# Design review: a minibinder against a DUF6924 domain-containing protein

The site on this DUF6924 domain-containing protein posed a problem of mixed chemistry. A helix rich in leucine and valine lay beside strands bearing aromatic side chains, with charged groups scattered among them. A binder had to cover the nonpolar surface without stripping water from charges it could not pair.

Target sequence: MGDSATLHKKEDFQEYDGALCYRTDYSDDSKWRRLLALTKNPNIRVNGCGHEGRSLKPCKGTDDMLVIEGHEYKNMTAQDLQHIATEVYLMADKQSMEDGTFVLAYNDAIFEEDEKTGELRMIGSFLKTTRYHAADIWVPLTSLLLVTRRG

Starting binder, 90 residues: MLFLLFGNNDDFEDLQKFLKKLIKEEMKPGESIYILDLVKKKGNVERFVVTTEEEAKKIAKIAKELKIPVFILVIRKLKDGKKSYEFIKN

Computed backbone of the complex, before any changes:
Amino acid sequence: MGDSATLHKKEDFQEYDGALCYRTDYSDDSKWRRLLALTKNPNIRVNGCGHEGRSLKPCKGTDDMLVIEGHEYKNMTAQDLQHIATEVYLMADKQSMEDGTFVLAYNDAIFEEDEKTGELRMIGSFLKTTRYHAADIWVPLTSLLLVTRRG
Amino acid sequence: MLFLLFGNNDDFEDLQKFLKKLIKEEMKPGESIYILDLVKKKGNVERFVVTTEEEAKKIAKIAKELKIPVFILVIRKLKDGKKSYEFIKN
């Protein structure tokens, strides 16, 4: 129970509707704490997914970042994490520790257009990543979660 | 044109339900919608949902002229009901 250092299973979070955030660099805990602090005191806040002038309580998608850390996640790539993560997730890597950023990761479609009808057919998927400063991460994250989260 | 501005009774689940219904029931394959998040002073976000590139460009131009940071997400509907996503820069 308490001594297993294995990756979590994909199904462990099948019902979780917040954002998973993986720490993959373990070289400097003070840089990690500074990175996390940027997410807690952002220049940008998202309240109620478009709610303005109301309570400062975050909406469901912004309040539920779950930080996942452990030696087993060290040096994993966003591609490696794809096998166990949800459809949308964050990763903090070595570059994150140096420049205050997170990687936003999500699966996107590969499609083929029918030249006669213009209709698009999905023929595959691939991992897409975009890097954002930690103080800005909540806005693109919540926008993406609005259309990707289970429902 | 269809768009969503901030409102007093919006929350994540209501907006999510609206967007999923819009994508499912009103979009045809190959069509796109644009979510523009304008970051106003004090960190408040004003969110617009539009269904044409022309309207997205108009909002983005206004944001640029007013020096308002904006995040733009494009969602494109595929034939099998799946979605494609792209963040574009202003």
């Amino acid at each position: 129970m308490g001594d297993s250092a294995t990756l979590h299973k994909k199904e462990d979070f099948q019902e979780y509707d917040g954002a998973l955030c993986y720490r993959t660099d373990y070289s400097d805990d003070s840089k990690w704490r500074r990175l996390l602090a940027l997410t807690k005191n952002p220049n940008i806040r998202v309240n109620g997914c478009g709610h303005e002038g109301r309570s400062l309580k975050p909406c469901k998608g912004t309040d539920d970042m779950l930080v996942i850390e452990g030696h087993e996640y060290k040096n994993m790539t966003a591609q490696d994490l794809q096998h166990i993560a949800t459809e949308v997730y964050l990763m903090a890597d070595k570059q994150s520790m140096e420049d205050g950023t997170f990687v936003l990761a999500y699966n996107d479609a590969i499609f083929e257009e029918d030249e006669k009808t213009g209709e698009l057919r999905m023929i595959g998927s691939f991992l897409k990543t975009t890097r954002y400063h930690a103080a800005d991460i909540w806005v693109p994250l919540t926008s993406l979660l609005l259309v990707t989260r289970r429902g | 044109m269809l768009f969503l501005l901030f409102g007093n009774n919006d929350d994540f689940e209501d907006l999510q339900k609206f967007l999923k219904k819009l994508i499912k029931e009103e979009m045809k394959p190959g069509e796109s919608i644009y979510i523009l998040d304008l970051v106003k002073k004090k960190g408040n976000v004003e969110r617009f949902v539009v269904t044409t590139e022309e309207e997205a460009k108009k909002i983005a131009k206004i944001a640029k002229e007013l020096k308002i940071p904006v995040f733009i997400l494009v969602i494109r509907k595929l034939k099998d009901g799946k979605k494609s996503y792209e963040f574009i820069k202003n």

The starting binder met the site with its first helix and several strands, and served as the first lead. All mutations were in the binder. Every structure, and every reported effect on binding, was a computational estimate rather than a measurement.

## V45D and L78M

Here V45D with L78M sharply lowered predicted binding. Binder V45 had rested against target V46, and binder L78 against target F111 and M122. The candidate could not be placed reliably, so its contacts were unknown. A carboxylate beside a valine may have been costly, but its effect could not be separated from the methionine's.

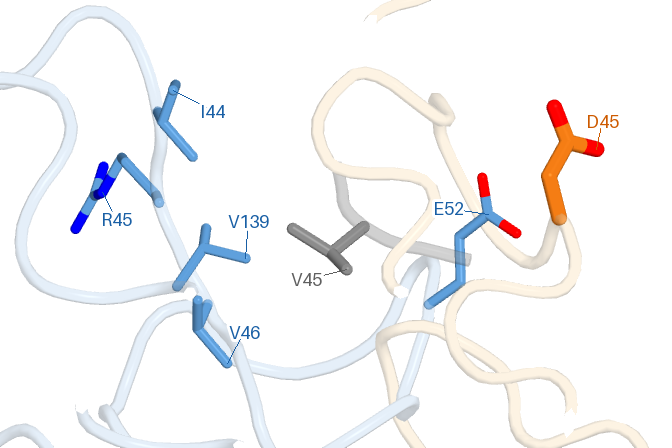
V45D is laid onto the earlier pose, with the old side chain gray, the new one orange, and target residues including V46, E52 and V139 blue. Each close-up shows one of several predicted models, with close polar atoms joined by dashes; the text goes by what most predictions agree on, which may be fewer bonds.

## D10M and L78I

The D10M and L78I candidate was compared with the current lead, and its predicted binding was better. In strand 4, isoleucine kept the leucine's contacts with target F111 and M122 and added L120. Loop position 10 merely traded a glancing contact with target H51 for one with G48. Hydrogen bonds from binder K83 and S84 disappeared, so fuller nonpolar packing may have outweighed them, although neither mutation was tested alone. Both were carried forward.

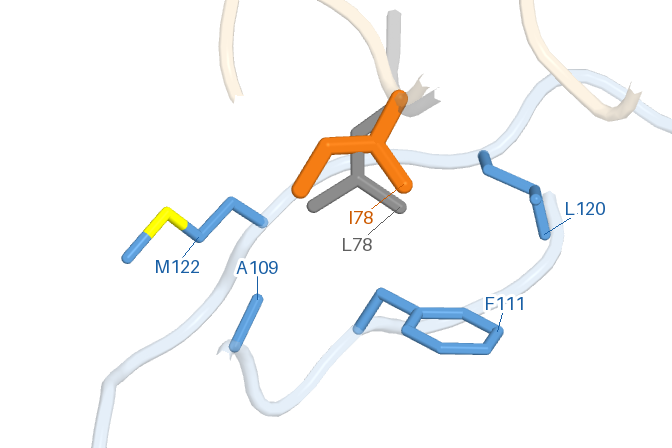
L78I is shown with target A109, F111, L120 and M122.

## F12I, Q16H and K42E

With F12I, Q16H and K42E, modelled binding deteriorated. In helix 1, I12 kept a backbone hydrogen bond to target G48 and contact with L146, but lost the phenylalanine's reach to target C59 and L145. Binder H16 hydrogen-bonded to the backbone of target L146 instead of L145, while loop position 42 stayed peripheral. The smaller side chain at position 12 plausibly covered too little surface.

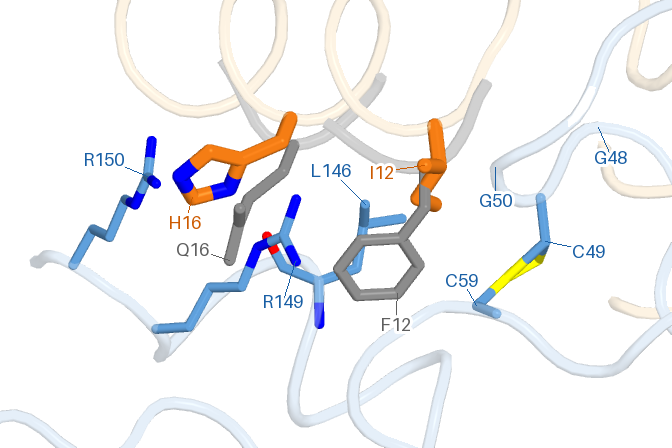
F12I and Q16H are shown near target G48, C59, L146 and R149.

## F6Y, Q16W and L73T

Following F6Y, Q16W and L73T, the binder was predicted to bind much more weakly. In the current lead, Q16 had hydrogen-bonded to the backbone of target L145, binder L73 had lain against target S143 and L144, and binder F6 had no lasting contact. No dependable pose emerged. Either the bulky tryptophan or the shorter, more polar threonine could have spoiled the fit against the target helix.

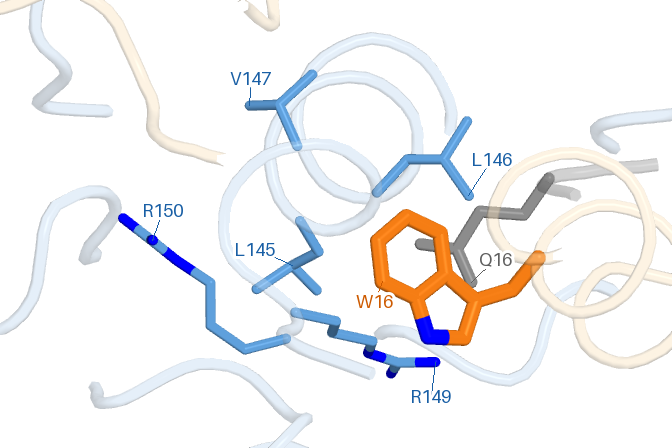
Q16W is shown beside target L145, L146, V147 and R149.

## F12Y, F71H and F87A

The F12Y, F71H and F87A candidate showed reduced binding in the model. Binder F71 had spanned target Y132, D136, V139 and P140, whereas histidine reached only V139. Alanine gave up the packing of binder F87 against target L104, Y106, P140 and L144. The pose moved, and new hydrogen bonds from binder Y12 to the backbone of target T142 and L146 apparently did not repay the lost aromatic coverage.

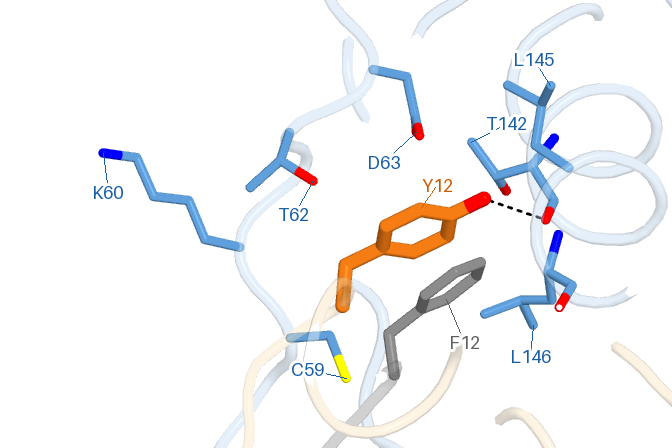
F12Y is shown among target C59, T142, L145 and L146.

## I75E and K79A

Together, I75E and K79A greatly lowered computed binding. Binder I75 had sat against target V147, which glutamate only grazed. Binder K79 had formed a salt bridge with target E119 and a backbone hydrogen bond with L120, and both vanished. Binder I78 also let go of target L120 and M122, suggesting that this end of strand 4 had loosened.

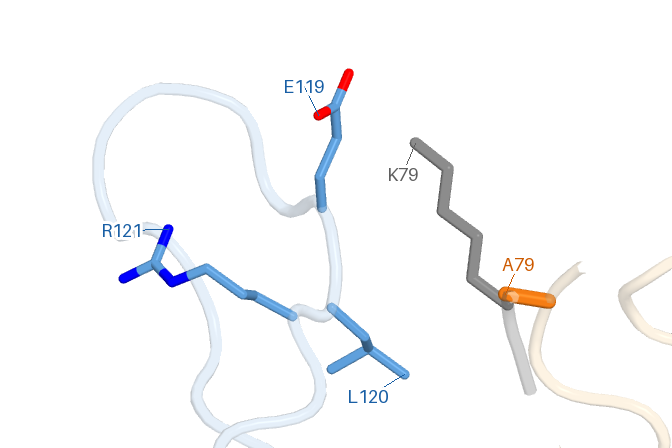
K79A is shown with target E119, L120 and R121.

## L15T, Q16R and P69K

Set against the current lead, the L15T, Q16R and P69K candidate was predicted to bind better. Binder T15 still met target L146. Binder R16 gave up the glutamine's hydrogen bond but extended along target L146, R149 and G151. In a loop where proline had made no lasting contact, binder K69 formed a salt bridge with target D136.

The pose shifted, and binder K79 lost its backbone bond to target L120. The new charge pair and the arginine's longer reach were both plausible contributors, but neither was isolated. All three mutations joined the current lead.

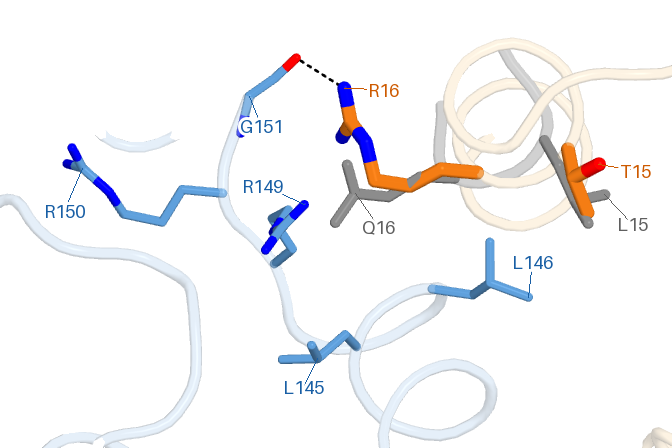
Q16R and L15T are shown near target L145, L146, R149 and G151.

## F12K and F71V

Predicted binding declined with F12K and F71V. Lysine only brushed target L146, where the ring had covered both L145 and L146. Valine held target V139 and P140 but fell short of Y132 and D136. Binder R16 and F87 also lost some packing. Neither a charged chain nor a small branched one seemed to replace a broad aromatic face.

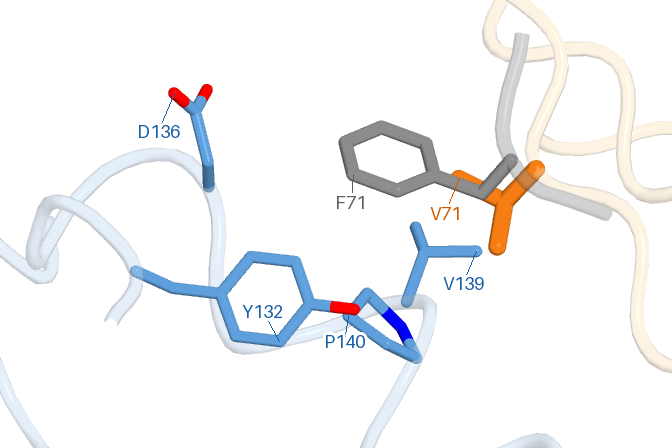
F71V is shown with target Y132, D136, V139 and P140.

## R47N and S84Y

After R47N and S84Y, the binder was expected to hold the target far more weakly. The long side chain of binder R47, in strand 3, had leaned on target L146, while asparagine made no stable contact. Binder Y84 gained packing against target A109 and F111 as the pose moved. Uncovering the target leucine may have been the cost, though the larger tyrosine could also have displaced the binder.

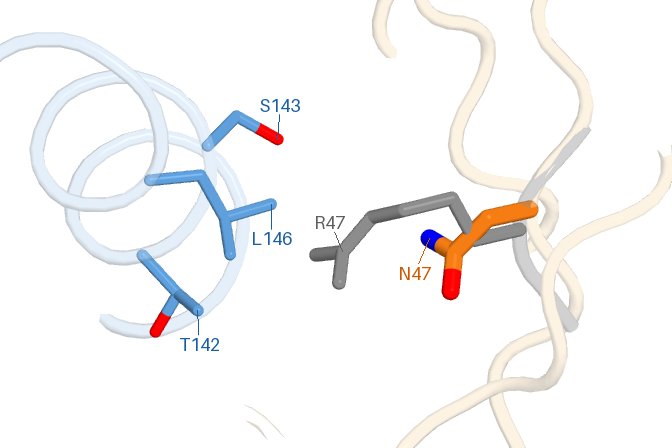
R47N is shown beside target T142, S143 and L146.

## D37L and K83E

The D37L and K83E candidate showed greatly reduced predicted binding. Binder D37 had contacted target V139, and binder K83 had skirted target D108, A109 and V147. Glutamate might have been repelled by that target aspartate, but without a trustworthy pose the contacts could not explain the result.

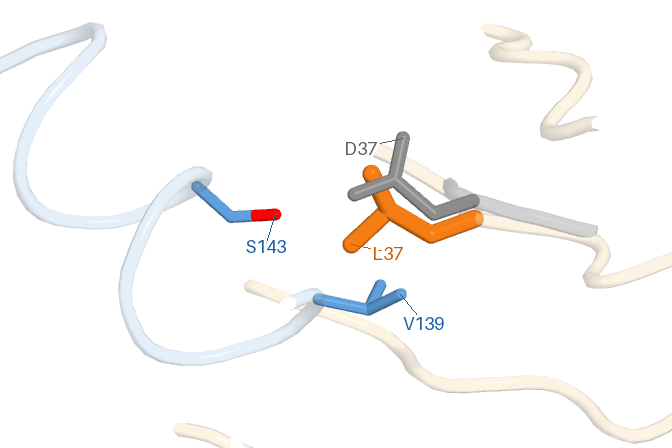
D37L is shown with target V139 and S143.

## R47F, K79A and E86D

Here R47F, K79A and E86D cut modelled binding steeply. Although hydrophobic, phenylalanine scarcely reached target L146 in the altered pose, and alanine removed the salt bridge to target E119. Binder D86 gained a salt bridge with target K128, which apparently could not offset those losses.

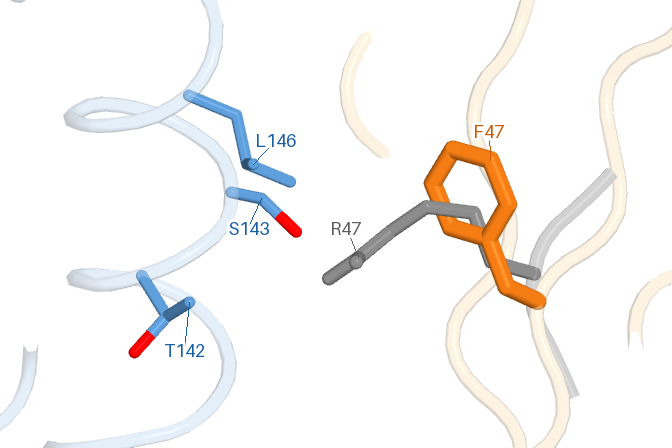
R47F is shown near target T142, S143 and L146.

## L19I and F87H

The L19I and F87H candidate was judged far worse than the current lead in predicted binding. Binder L19 had nestled against target L146 and V147, which its isomer hardly touched. Binder H87 kept target P140 and L144 and hydrogen-bonded to the proline's backbone, but lost target L104 and Y106. Side-chain shape at position 19 and a large nonpolar ring at 87 may both have mattered.

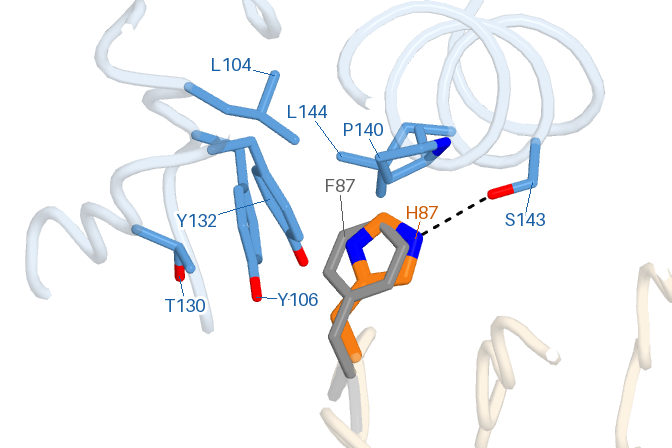
F87H is shown among target L104, Y106, P140 and L144.

## R76H and E86D

With R76H and E86D, computed binding fell below that of the current lead. Binder R76 had lain along target L120, a contact the shorter histidine did not keep. Binder D86 stayed marginal, this time without a salt bridge to target K128. The pose changed and binder Y85 lost its backbone hydrogen bond to target D108, so the cost may have spread beyond the mutated positions.

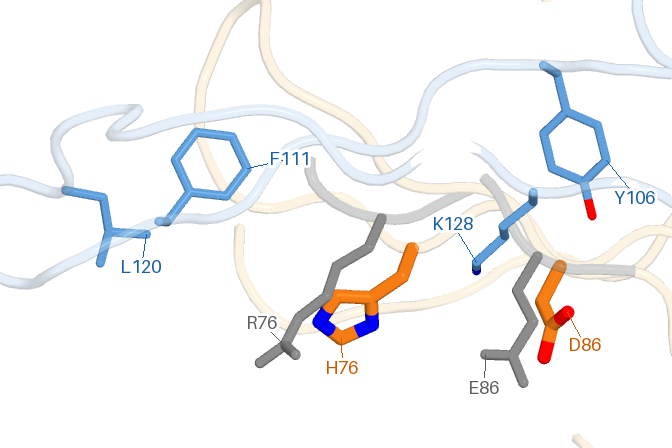
R76H and E86D are shown with target Y106, F111, L120 and K128.

## N8A, R47F and K82F

Following N8A, R47F and K82F, binding was predicted to be much weaker. Binder N8 had no persistent contact in the current lead, whereas R47 had covered target L146 and binder K82 had met target M122. The candidate had no reliable placement. Its result agreed with the earlier replacements of R47, without singling out that position.

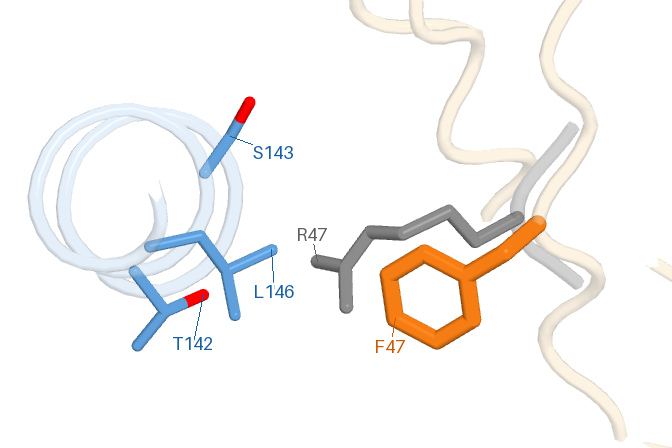
R47F is laid onto the earlier pose beside target T142, S143 and L146.

## K69Y, K82Q and Y85F

The K69Y, K82Q and Y85F candidate showed lower predicted binding. Although the pose shifted, binder F85 preserved the tyrosine's packing and backbone hydrogen bonds, and Q82 still met target M122. Binder Y69, however, lost both the packing and the salt bridge with target D136. That missing charge pair was the likeliest explanation, though it was not tested separately.

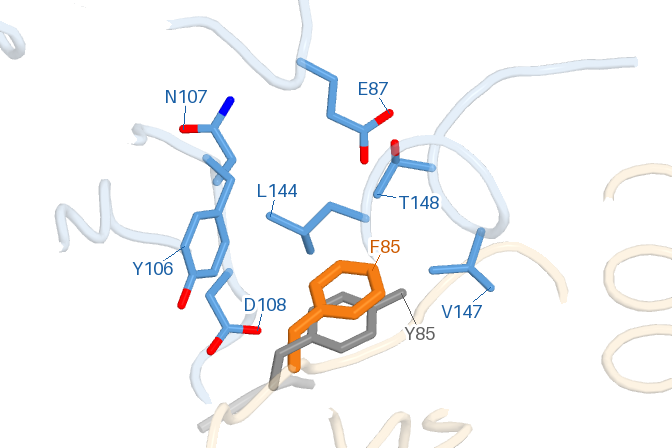
Y85F is shown among target Y106, D108, L144, V147 and T148.

## Y85W and E86N

Y85W with E86N markedly lowered expected binding. Tryptophan retained contact with target Y106, L144, V147 and T148 and added E87, but the backbone hydrogen bonds to target D108 and K128 disappeared. Binder N86 remained peripheral. In the shifted pose, binder L19 left target V147 and binder R47 left target L146, suggesting that the larger ring had pushed the binder out of position.

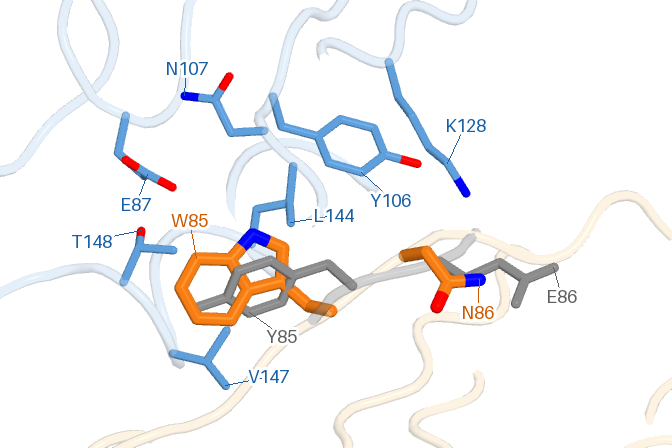
Y85W and E86N are shown near target E87, Y106, K128 and L144.

## D37E, I78A and K79R

Compared with the current lead, the D37E, I78A and K79R candidate was computed to bind worse. Binder E37 added a hydrogen bond to target S143, and binder A78 still touched target F111 and L120. Binder R79 kept the salt bridge to target E119 and regained the backbone bond to L120. These contacts did not explain the decline, though the pose moved and alanine would bury less surface than isoleucine.

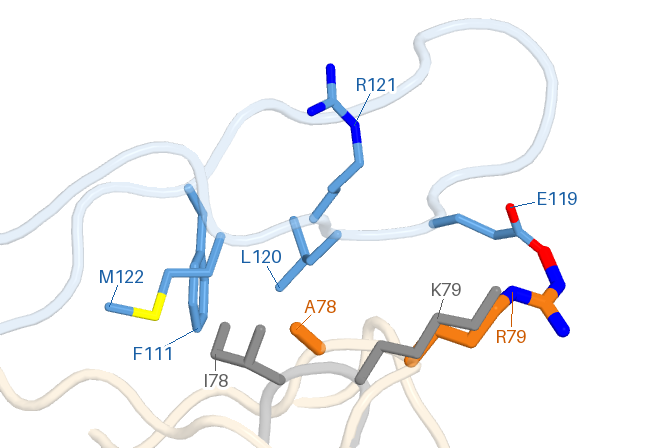
I78A and K79R are shown with target F111, E119, L120 and M122.

## I78L and F87P

Modelled binding deteriorated severely with I78L and F87P. Binder I78 had covered target F111 and L120, and binder F87 had occupied the patch around target Y106 and L144. No credible pose was found. Leucine at 78 had been accommodated in the starting design, so suspicion fell mainly on proline, which removes both the aromatic ring and a backbone hydrogen-bond donor from strand 5.

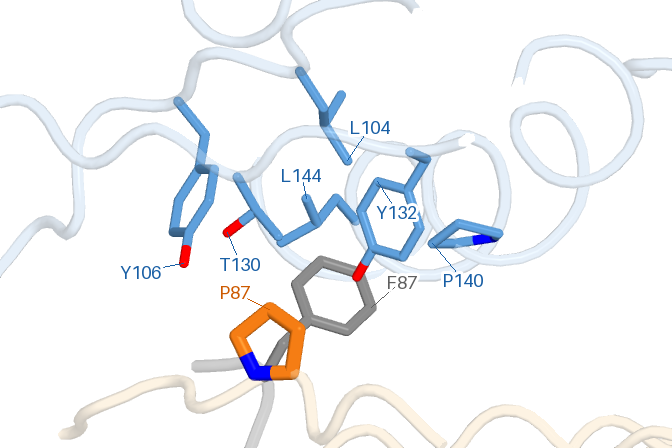
F87P is shown among target L104, Y106, P140 and L144.

## The design with D10M, L15T, Q16R, P69K and L78I

The best design overall carried D10M, L15T, Q16R, P69K and L78I. It was predicted to bind far better than the starting binder, and its interface was modelled with confidence.

Final sequence: MLFLLFGNNMDFEDTRKFLKKLIKEEMKPGESIYILDLVKKKGNVERFVVTTEEEAKKIAKIAKELKIKVFILVIRKIKDGKKSYEFIKN

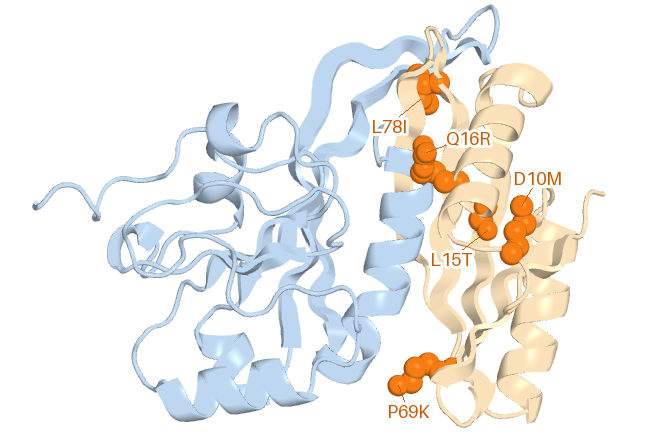
The whole final complex is shown with the target pale blue, the binder pale orange, and side chains that differ from the start as orange spheres.

## What the target asked of a binder

The predictions favored close nonpolar coverage of the target helix from V139 to T148. Because mutations always came in groups, preferences at single positions remained inferences. Binder F12, L19 and the long side chain of R47 gathered around target L146, while binder L73 and I75 covered target L144 and V147. Phenylalanines at binder positions 71 and 87 linked that helix to the target's strands. Position 85 appeared to suit a tyrosine-sized ring that left its backbone free to bond with target D108 and K128.

Around this core, the predictions favored lysines at binder positions 69 and 79, opposite target D136 and E119. They also favored isoleucine at 78 against target F111 and L120, and long arginines at 16 and 76, reaching target R149 and L120 respectively.

The predictions disfavored smaller or more polar replacements for the interface phenylalanines, acidic residues facing the target's valines at binder positions 45 and 75, loss of binder R47, tryptophan at 85 and proline at 87. New hydrogen bonds or salt bridges did not rescue predicted binding in the candidates that gave up core packing.